Tuning an antibody against an archaeal protein

The target is a dinitrogenase iron-molybdenum cofactor biosynthesis domain-containing protein from Archaea.

Target sequence: MSVTRVAIGTIGNKGLHDQVSEAFAKAKTFTLVNIEDNKVKDVKVVKNPAASMTHGRGPVVVQALLDHNVKVVIGSEFGPGISAMFDKHRIHRMKVKAKTPVMDVVKEFAFSFLKLCID

Starting antibody Fv, with each chain numbered sequentially: VH: QVHLVQSGAEVKEPGSSVTVSCKASGGSFGYYGYSWVRQAPGQGLEWMGGILPYLDTITSAQRFQGRVTFTADESTTTVYMDLSSLRSDDTAVYYCARAPEPDDDSTSDTLFGLLGSWGQGTLVTVSS VL: EIVMTQSPATLSLSSGERATLSCRASRSVDSVLAWYQQKPGQAPRLLIYDASNRATGFSARFAGSGSGTEFTLTISSLQSEDSAIYYCQQYHGSSPYTFGQGTKVEIK

Predicted structure:
């Protein structure tokens, strides 16, 4: 069993060529990356269902990511509410700077995430 | 605009191997998927697999697993396809192709499926 | 794997006529479908992506439509340079990314 789906909060629809958004729950899109045997297998971009909401984003975001079988989330900022919900569902969080290219995040993730999750 | 130039035609014996090269110029090299598609004489197109060099992501169609290898050389901006244990039904033109530039209007993403820029093709003939 | 079936095999029409090419997928590919044009002795060229988006360098005479399992390429006024083989291809989900067998368009 080596398939892990990672969600990155992203600015647009450019997938691997996109950039990390300012705050995870406020991201326009989530770029979903499947990692198998420490390598990127495929990428899918989905719209954040909470993007236009002013309040209550956390529960909506968490449910959407659960529906996509996401195990790891990567973003620049995570509020305390959404963090608690991720912890409850055993979804691991990684912080990266906003505007970091997704391509670089994924490359770094393959090395760092494997060590964190296996250990 | 990316430009893809492939190595020249090859004539091979059954059971041997072939390497086809595909040199990219005119764009960023390692940040896009490079795919390989073959076309037997008078036949349609068959997707074989590919490589995204920066991420070392490699995929191949199951029917070629164990016989095909995809590699890349950053210093020469070249991707390679190695096909081993050749047989007469491997006679085909082999194309490399690069994923197109993404845009904000796209609703799908793909590493290797969508083939924007194509090389000129390389005929590989396996003698019978 | 997803099987792509094109019809007709050959389409012979006069210059100025409208050509309609069909592509059917063995199961839904949503709108994740491309069309390629291949002229004799040349590599294929990406013509349509995501079922209906026209690639740079092709006239508005080319239009793609459809979703799910049924797709259509229309050439609204055939010109001599449109004589080619046209392939549809799905790139939905996991590999392999399969092509249809092609439709040859000829000008009478």
């Amino acid at each position: 069993m080596s398939v892990t789906r990672v969600a990155i909060g992203t600015i647009g629809n450019k997938g691997l060529h996109d950039q990390v958004s300012e705050a995870f729950a406020k991201a326009k899109t989530f770029t979903l990356v499947n990692i198998e045997d420490n390598k990127v297998k495929d990428v899918k971009v989905v719209k954040n269902p909470a993007a236009s909401m002013t309040h209550g984003r956390g529960p909506v975001v968490v449910q959407a990511l659960l529906d996509h079988n996401v195990k790891v989330v990567i973003g620049s900022e995570f509020g305390p509410g959404i963090s608690a919900m991720f912890d409850k569902h055993r979804i691991h969080r990684m912080k990266v700077k906003a505007k970091t290219p997704v391509m670089d995040v994924v490359k770094e993730f393959a090395f760092s995430f494997l060590k964190l999750c296996i250990d | 605009q990316v430009h893809l130039v492939q190595s020249g035609a090859e004539v091979k014996e059954p059971g041997s191997s072939v390497t086809v090269s595909c040199k990219a110029s005119g764009g960023s090299f390692g940040y896009y998927g490079y795919s390989w598609v073959r076309q037997a004489p008078g036949q349609g197109l068959e997707w074989m697999g590919g490589i995204l060099p920066y991420l070392d992501t490699i995929t191949s169609a199951q029917r070629f697993q164990g016989r095909v290898t995809f590699t890349a050389d950053e210093s020469t901006t070249t991707v390679y396809m190695d096909l081993s244990s050749l047989r007469s039904d491997d006679t085909a033109v082999y194309y490399c192709a690069r994923a197109p530039e993404p845009d904000d209007d796209s609703t799908s993403d793909t590493l290797f499926g969508l083939l924007g820029s194509w090389g000129q093709g390389t005929l590989v003939t396996v003698s019978s | 794997e997803i099987v792509m079936t094109q019809s007709p095999a050959t389409l012979s029409l006069s210059s100025g006529e409208r050509a309609t090419l069909s592509c059917r997928a063995s199961r839904s590919v949503d709108s994740v479908l491309a069309w390629y044009q291949q002229k004799p002795g040349q590599a294929p060229r990406l013509l349509i992506y995501d079922a209906s988006n026209r690639a740079t360098g092709f006239s508005a005479r080319f239009a793609g439509s459809g979703s799910g399992t049924e797709f259509t390429l229309t050439i609204s006024s055939l010109q001599s340079e449109d004589s080619a083989i046209y392939y549809c291809q799905q790139y939905h989900g996991s590999s392999p990314y399969t092509f249809g067998q092609g439709t040859k368009v000829e000008i009478k």

All structures and binding effects described here are predicted by computer, and none has been measured at the bench.

VH L52S+Y54L+D103L is a far poorer predicted binder than the starting design, which remains the current lead. In the lead, VH Y54 rests against target M103 and K107, hydrogen-bonds to target D104 and has a backbone hydrogen bond with target K107. VH L52 only grazes target L16 and M103, as VH D103 does target N13. Losing the tyrosine's ring and hydroxyl is a plausible cause, but the mutant cannot be placed reliably on the target, and the three effects cannot be separated.

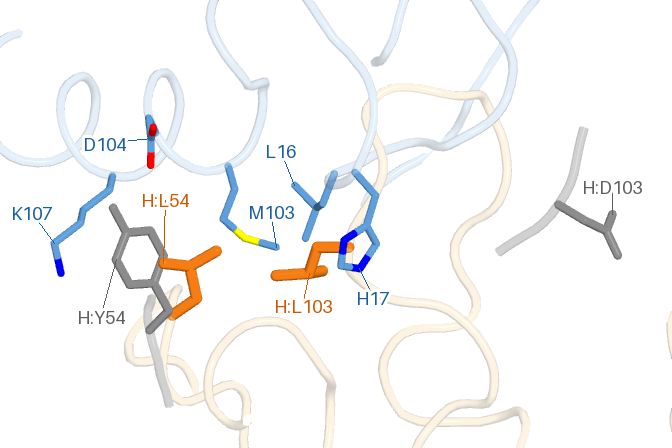
VH Y54L and D103L, laid onto the earlier pose near target M103, D104 and K107, with old side chains gray, new ones orange and target residues blue. These views use one predicted model apiece and draw its polar contacts as dashes; the description keeps to bonds found in a majority of the models.

VH Y32N is expected to hurt badly. The original tyrosine lies against target H17, in a loop. Asparagine is shorter and offers no aromatic face to a histidine. No dependable complex emerges for the mutant, but this single mutation suggests that the ring matters.

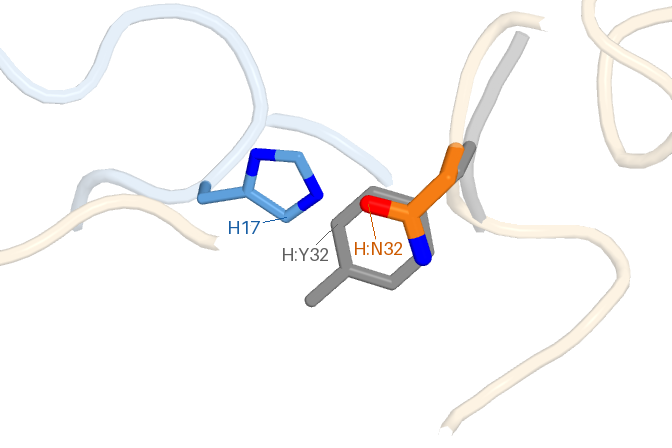
VH Y32N beside target H17.

With VH Y31H+Y54F+D56E, predicted binding is about the same, and the lead is kept. Like the tyrosine before it, VH H31 has a backbone hydrogen bond to target H17 and contacts target M103. VH F54 still meets target M103 and K107 but loses its hydrogen bonds. The bonds from VH position 56 to target K39 and from VH T57 to the backbone of target V40 also go, while VH L111 gains contact with that valine. The ring at VH position 54 may therefore matter more than the hydroxyl, although the other mutations could be masking a cost.

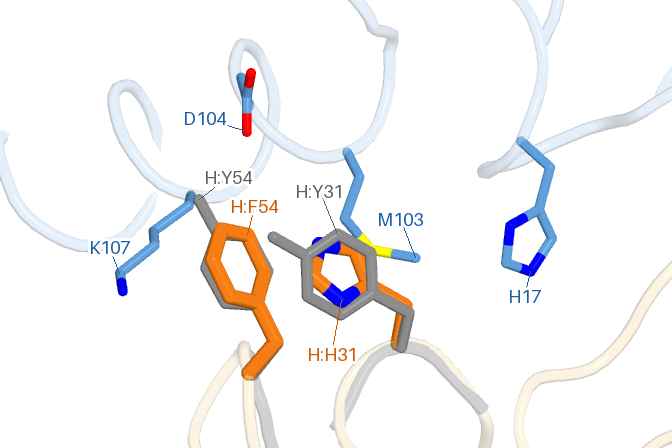
VH Y54F and Y31H with target H17, M103, D104 and K107.

VH Y32G+P102I+D109V underperforms severely in silico. In the lead, VH Y32 and P102 both lean on target H17, the proline also meets target K14, and VH D109 sits against target V43. The mutant's binding mode is unresolved. Removing a ring and a loop-stiffening proline could undo the fit around target H17, though no single mutation can be blamed.

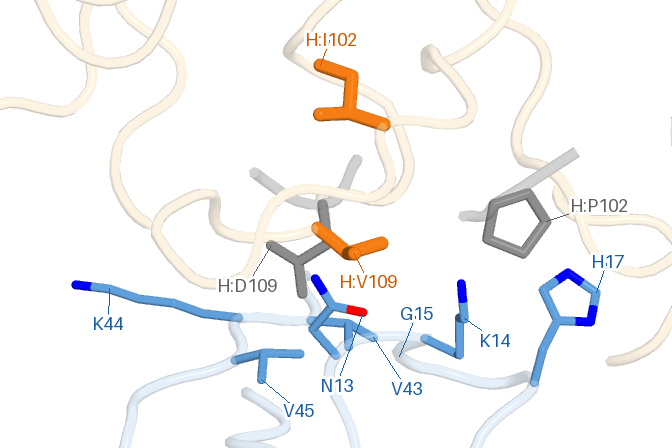
VH D109V and P102I with target residues including K14, H17 and V43.

VH Y54W makes a much poorer predicted binder. Tryptophan remains aromatic, but it is larger than tyrosine and carries its hydrogen-bond donor elsewhere. The site along target M103, D104 and K107 may not accommodate it, an inference with no trustworthy mutant complex to confirm it.

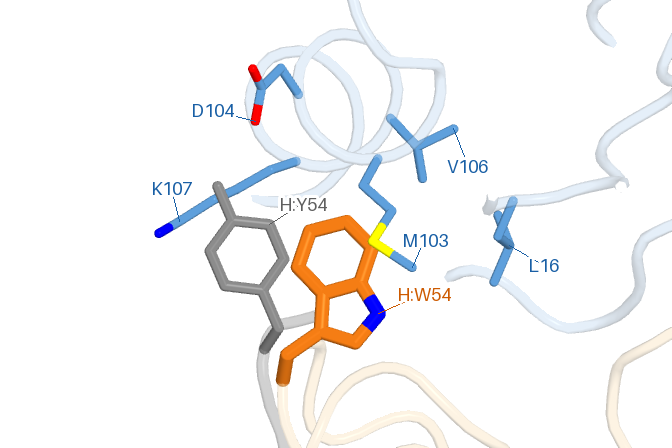
VH Y54W among target L16, M103, D104, V106 and K107.

VH D109A is expected to help, and this mutant becomes the current lead. Where aspartate presses against target V43, alanine only brushes target G15, V43 and V45, and nearby VH L111 now settles against V43 too. A carboxylate is costly to strip of water beside a hydrocarbon side chain, so removing it may ease that penalty while letting the leucine approach.

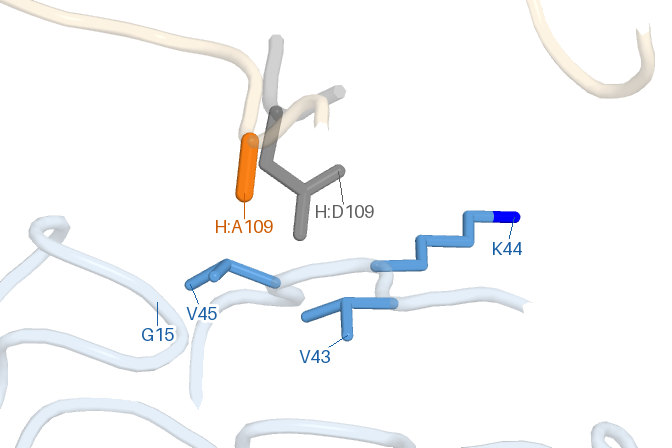
VH D109A near target G15, V43, K44 and V45.

Built on this lead, VH Y31R+Y54H+L55I+D56L underperforms by a wide margin in silico. Beforehand, VH Y31 has its backbone bond to target H17, VH D56 only skims target K39, and VH Y54 lies along the target helix. VH L55 nestles among target V40, M103, V106 and K107. A smaller, more polar ring next to a differently branched side chain could spoil this largely hydrophobic fit, but the mutant's placement is too uncertain to tell.

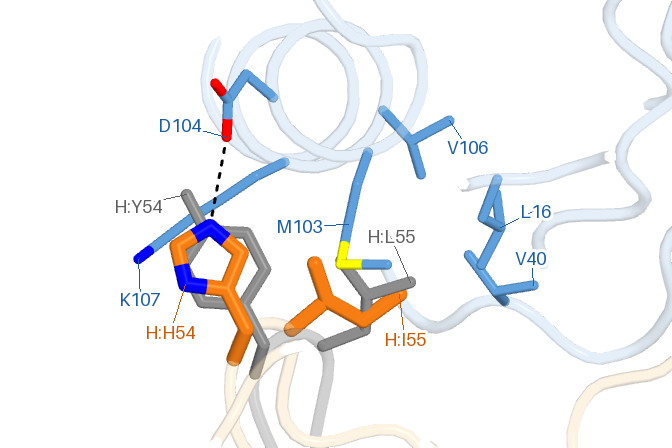
VH L55I and Y54H with target L16, V40, M103, D104, V106 and K107.

VH Y31H+D56E+A99L is a better predicted binder, and all three mutations join VH D109A in the lead. VH H31 keeps the backbone bond to target H17 and contacts target M103, which the tyrosine in the preceding lead does not. Glutamate, one carbon longer than aspartate, turns a glancing contact with target K39 into a salt bridge. Neither residue at VH position 99 holds a steady target contact here. Elsewhere, VH A109 closes on target V43, and VH L111 gains target V40 and K41. The benefit may be spread across the interface and cannot be assigned to one mutation.

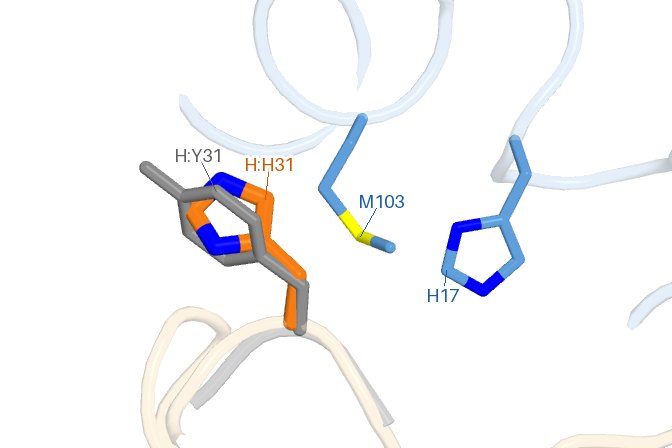
VH Y31H beside target H17 and M103.

VH P100R+D104E+L111I+L115F outperforms that lead in silico, so all four mutations are carried forward. VH E104 retains the salt bridge to target K14 but gives up a backbone bond to target N13. VH I111 stays against target L16, K41, D42 and V43 while losing V40. VH positions 100 and 115 have no lasting contact with the target before or after. These contacts do not explain the gain.

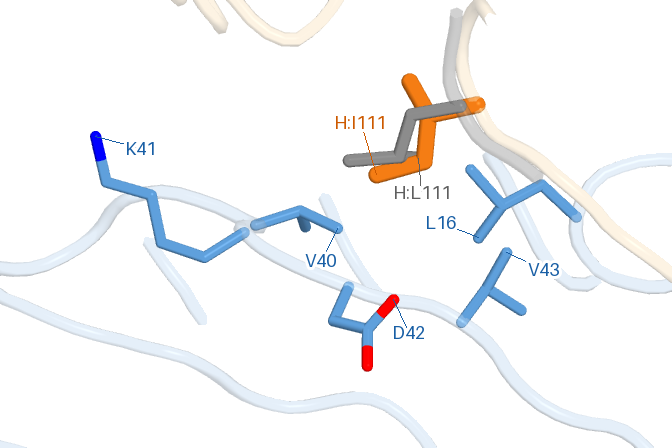
VH L111I with target L16, V40, K41, D42 and V43.

The reversion VH E56D is expected to make little difference, and the lead keeps glutamate. VH E56 forms a salt bridge with target K39 and rests on target F111, whereas the shorter aspartate hardly reaches either. An exposed salt bridge competes with water and often contributes little, which may be the case here. This also cautions against crediting the earlier gain to VH D56E.

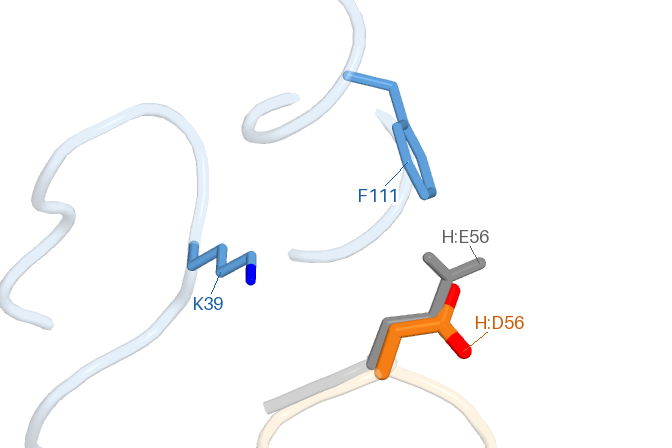
VH E56D beside target K39 and F111.

VH H31Y+L55F+T110S+I111L is expected to hurt greatly. VH Y31 keeps target M103 but loses the backbone bond to target H17. VH F55 retains the leucine's partners and adds target L16, while VH L111 trades target L16 for V40. VH position 110 remains at the fringe of target V43. The bulky phenylalanine may crowd its neighbors, though it is not tested alone. Reaching more of the target with one side chain does not ensure a better design.

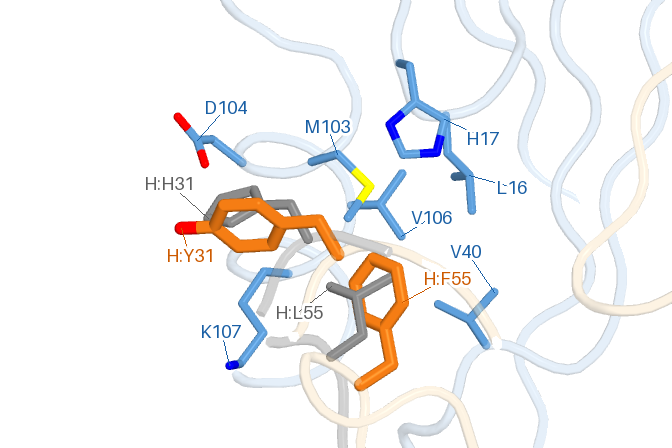
VH L55F and H31Y with target residues including L16, H17, V40 and M103.

VH Y54L+P102K+S108N+A109P is a far poorer predicted binder than the current lead. It removes the tyrosine from the target helix and puts a lysine where VH P102 meets target K14 and H17, possibly bringing like charges together. It also alters VH S108, in slight contact with target N13, and constrains the backbone at VH A109, beside target V43. Without a reliable model of the complex, any of these could be responsible.

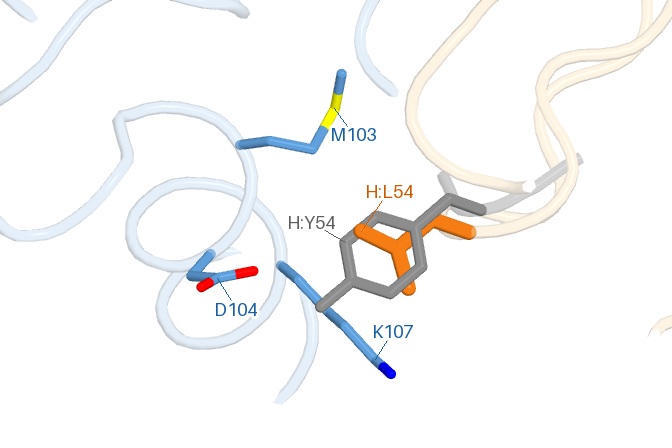
VH Y54L with target M103, D104 and K107.

VH L52I+L99R+E104D+S106T underperforms in silico. VH D104 preserves the salt bridge to target K14, and VH T106 the backbone bond to target N13. Faint contacts disappear between VH position 52 and target M103, and between VH position 99 and target H17. VH A109 also loses its close fit with target V43, as does VH I111 with target D42. This hints at a less well seated CDR-H3 loop, perhaps from placing a charged arginine at its base.

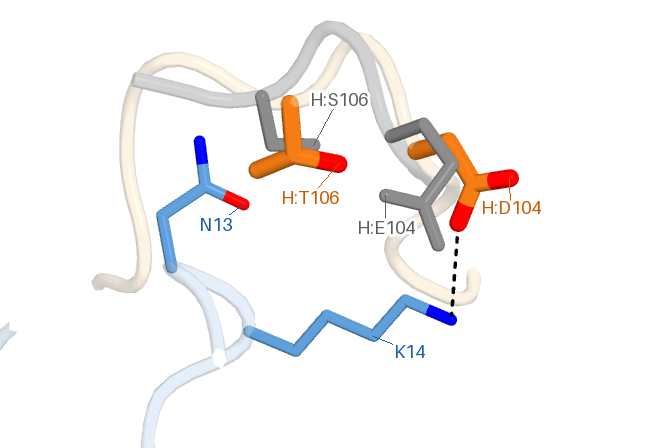
VH E104D and S106T near target N13 and K14.

VH L99F gives a poorer predicted binder and is not kept. Both side chains only graze target H17, but their surroundings shift. VH E101 replaces VH P102 against that histidine, VH L55 gains target L16, and VH A109 loosens from target V43. Both mutants that replace VH L99 lose this last contact, suggesting that the position helps shape the loop indirectly.

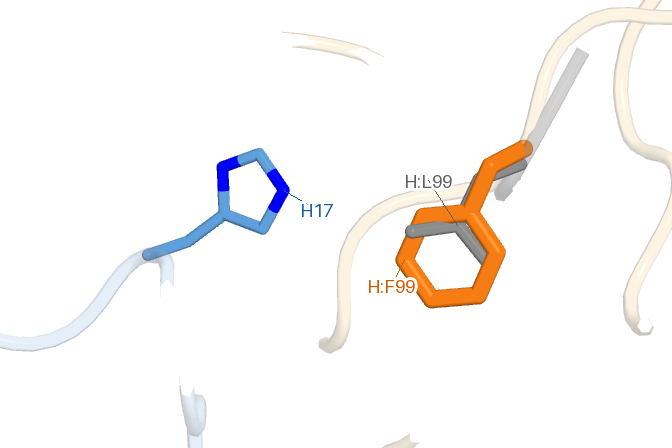
VH L99F beside target H17.

The best design overall is VH Y31H+D56E+A99L+P100R+D104E+D109A+L111I+L115F, with VL unchanged. It is a far better predicted binder than the starting design, and its interface is modelled with confidence.

Final sequence: VH: QVHLVQSGAEVKEPGSSVTVSCKASGGSFGHYGYSWVRQAPGQGLEWMGGILPYLETITSAQRFQGRVTFTADESTTTVYMDLSSLRSDDTAVYYCARLREPDEDSTSATIFGLFGSWGQGTLVTVSS VL: EIVMTQSPATLSLSSGERATLSCRASRSVDSVLAWYQQKPGQAPRLLIYDASNRATGFSARFAGSGSGTEFTLTISSLQSEDSAIYYCQQYHGSSPYTFGQGTKVEIK

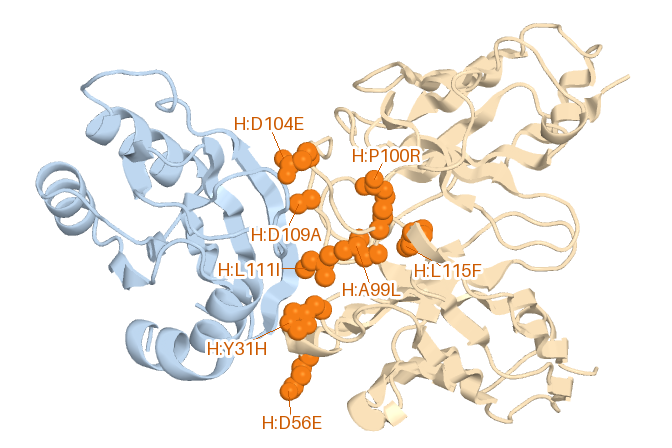
The whole final complex, with the target pale blue, the binder pale orange and side chains that differ from the start as orange spheres.

For this target, the predictions favor an interface carried by VH. The target surface formed by V40, M103, V106 and K107 suits a six-membered aromatic ring at VH position 54 and leucine at 55, with VH T57 bonding to the backbone of target V40. Around target H17, they favor tyrosine at VH position 32, proline at 102 and a backbone hydrogen bond from 31. Target L16 and the strand from K41 to V43 suit a branched hydrophobic residue at VH position 111, with small, uncharged alanine at 109. Acidic residues at VH positions 104 and 56 complement target K14 and K39, and either acid serves at 56.

The clearest things to avoid, each isolated by a single mutation, are asparagine at VH position 32, tryptophan at 54, phenylalanine at 99 and aspartate at 109. Evidence against leucine at VH position 54, or against replacing VH L55 or P102, comes only from combined mutations and is less certain.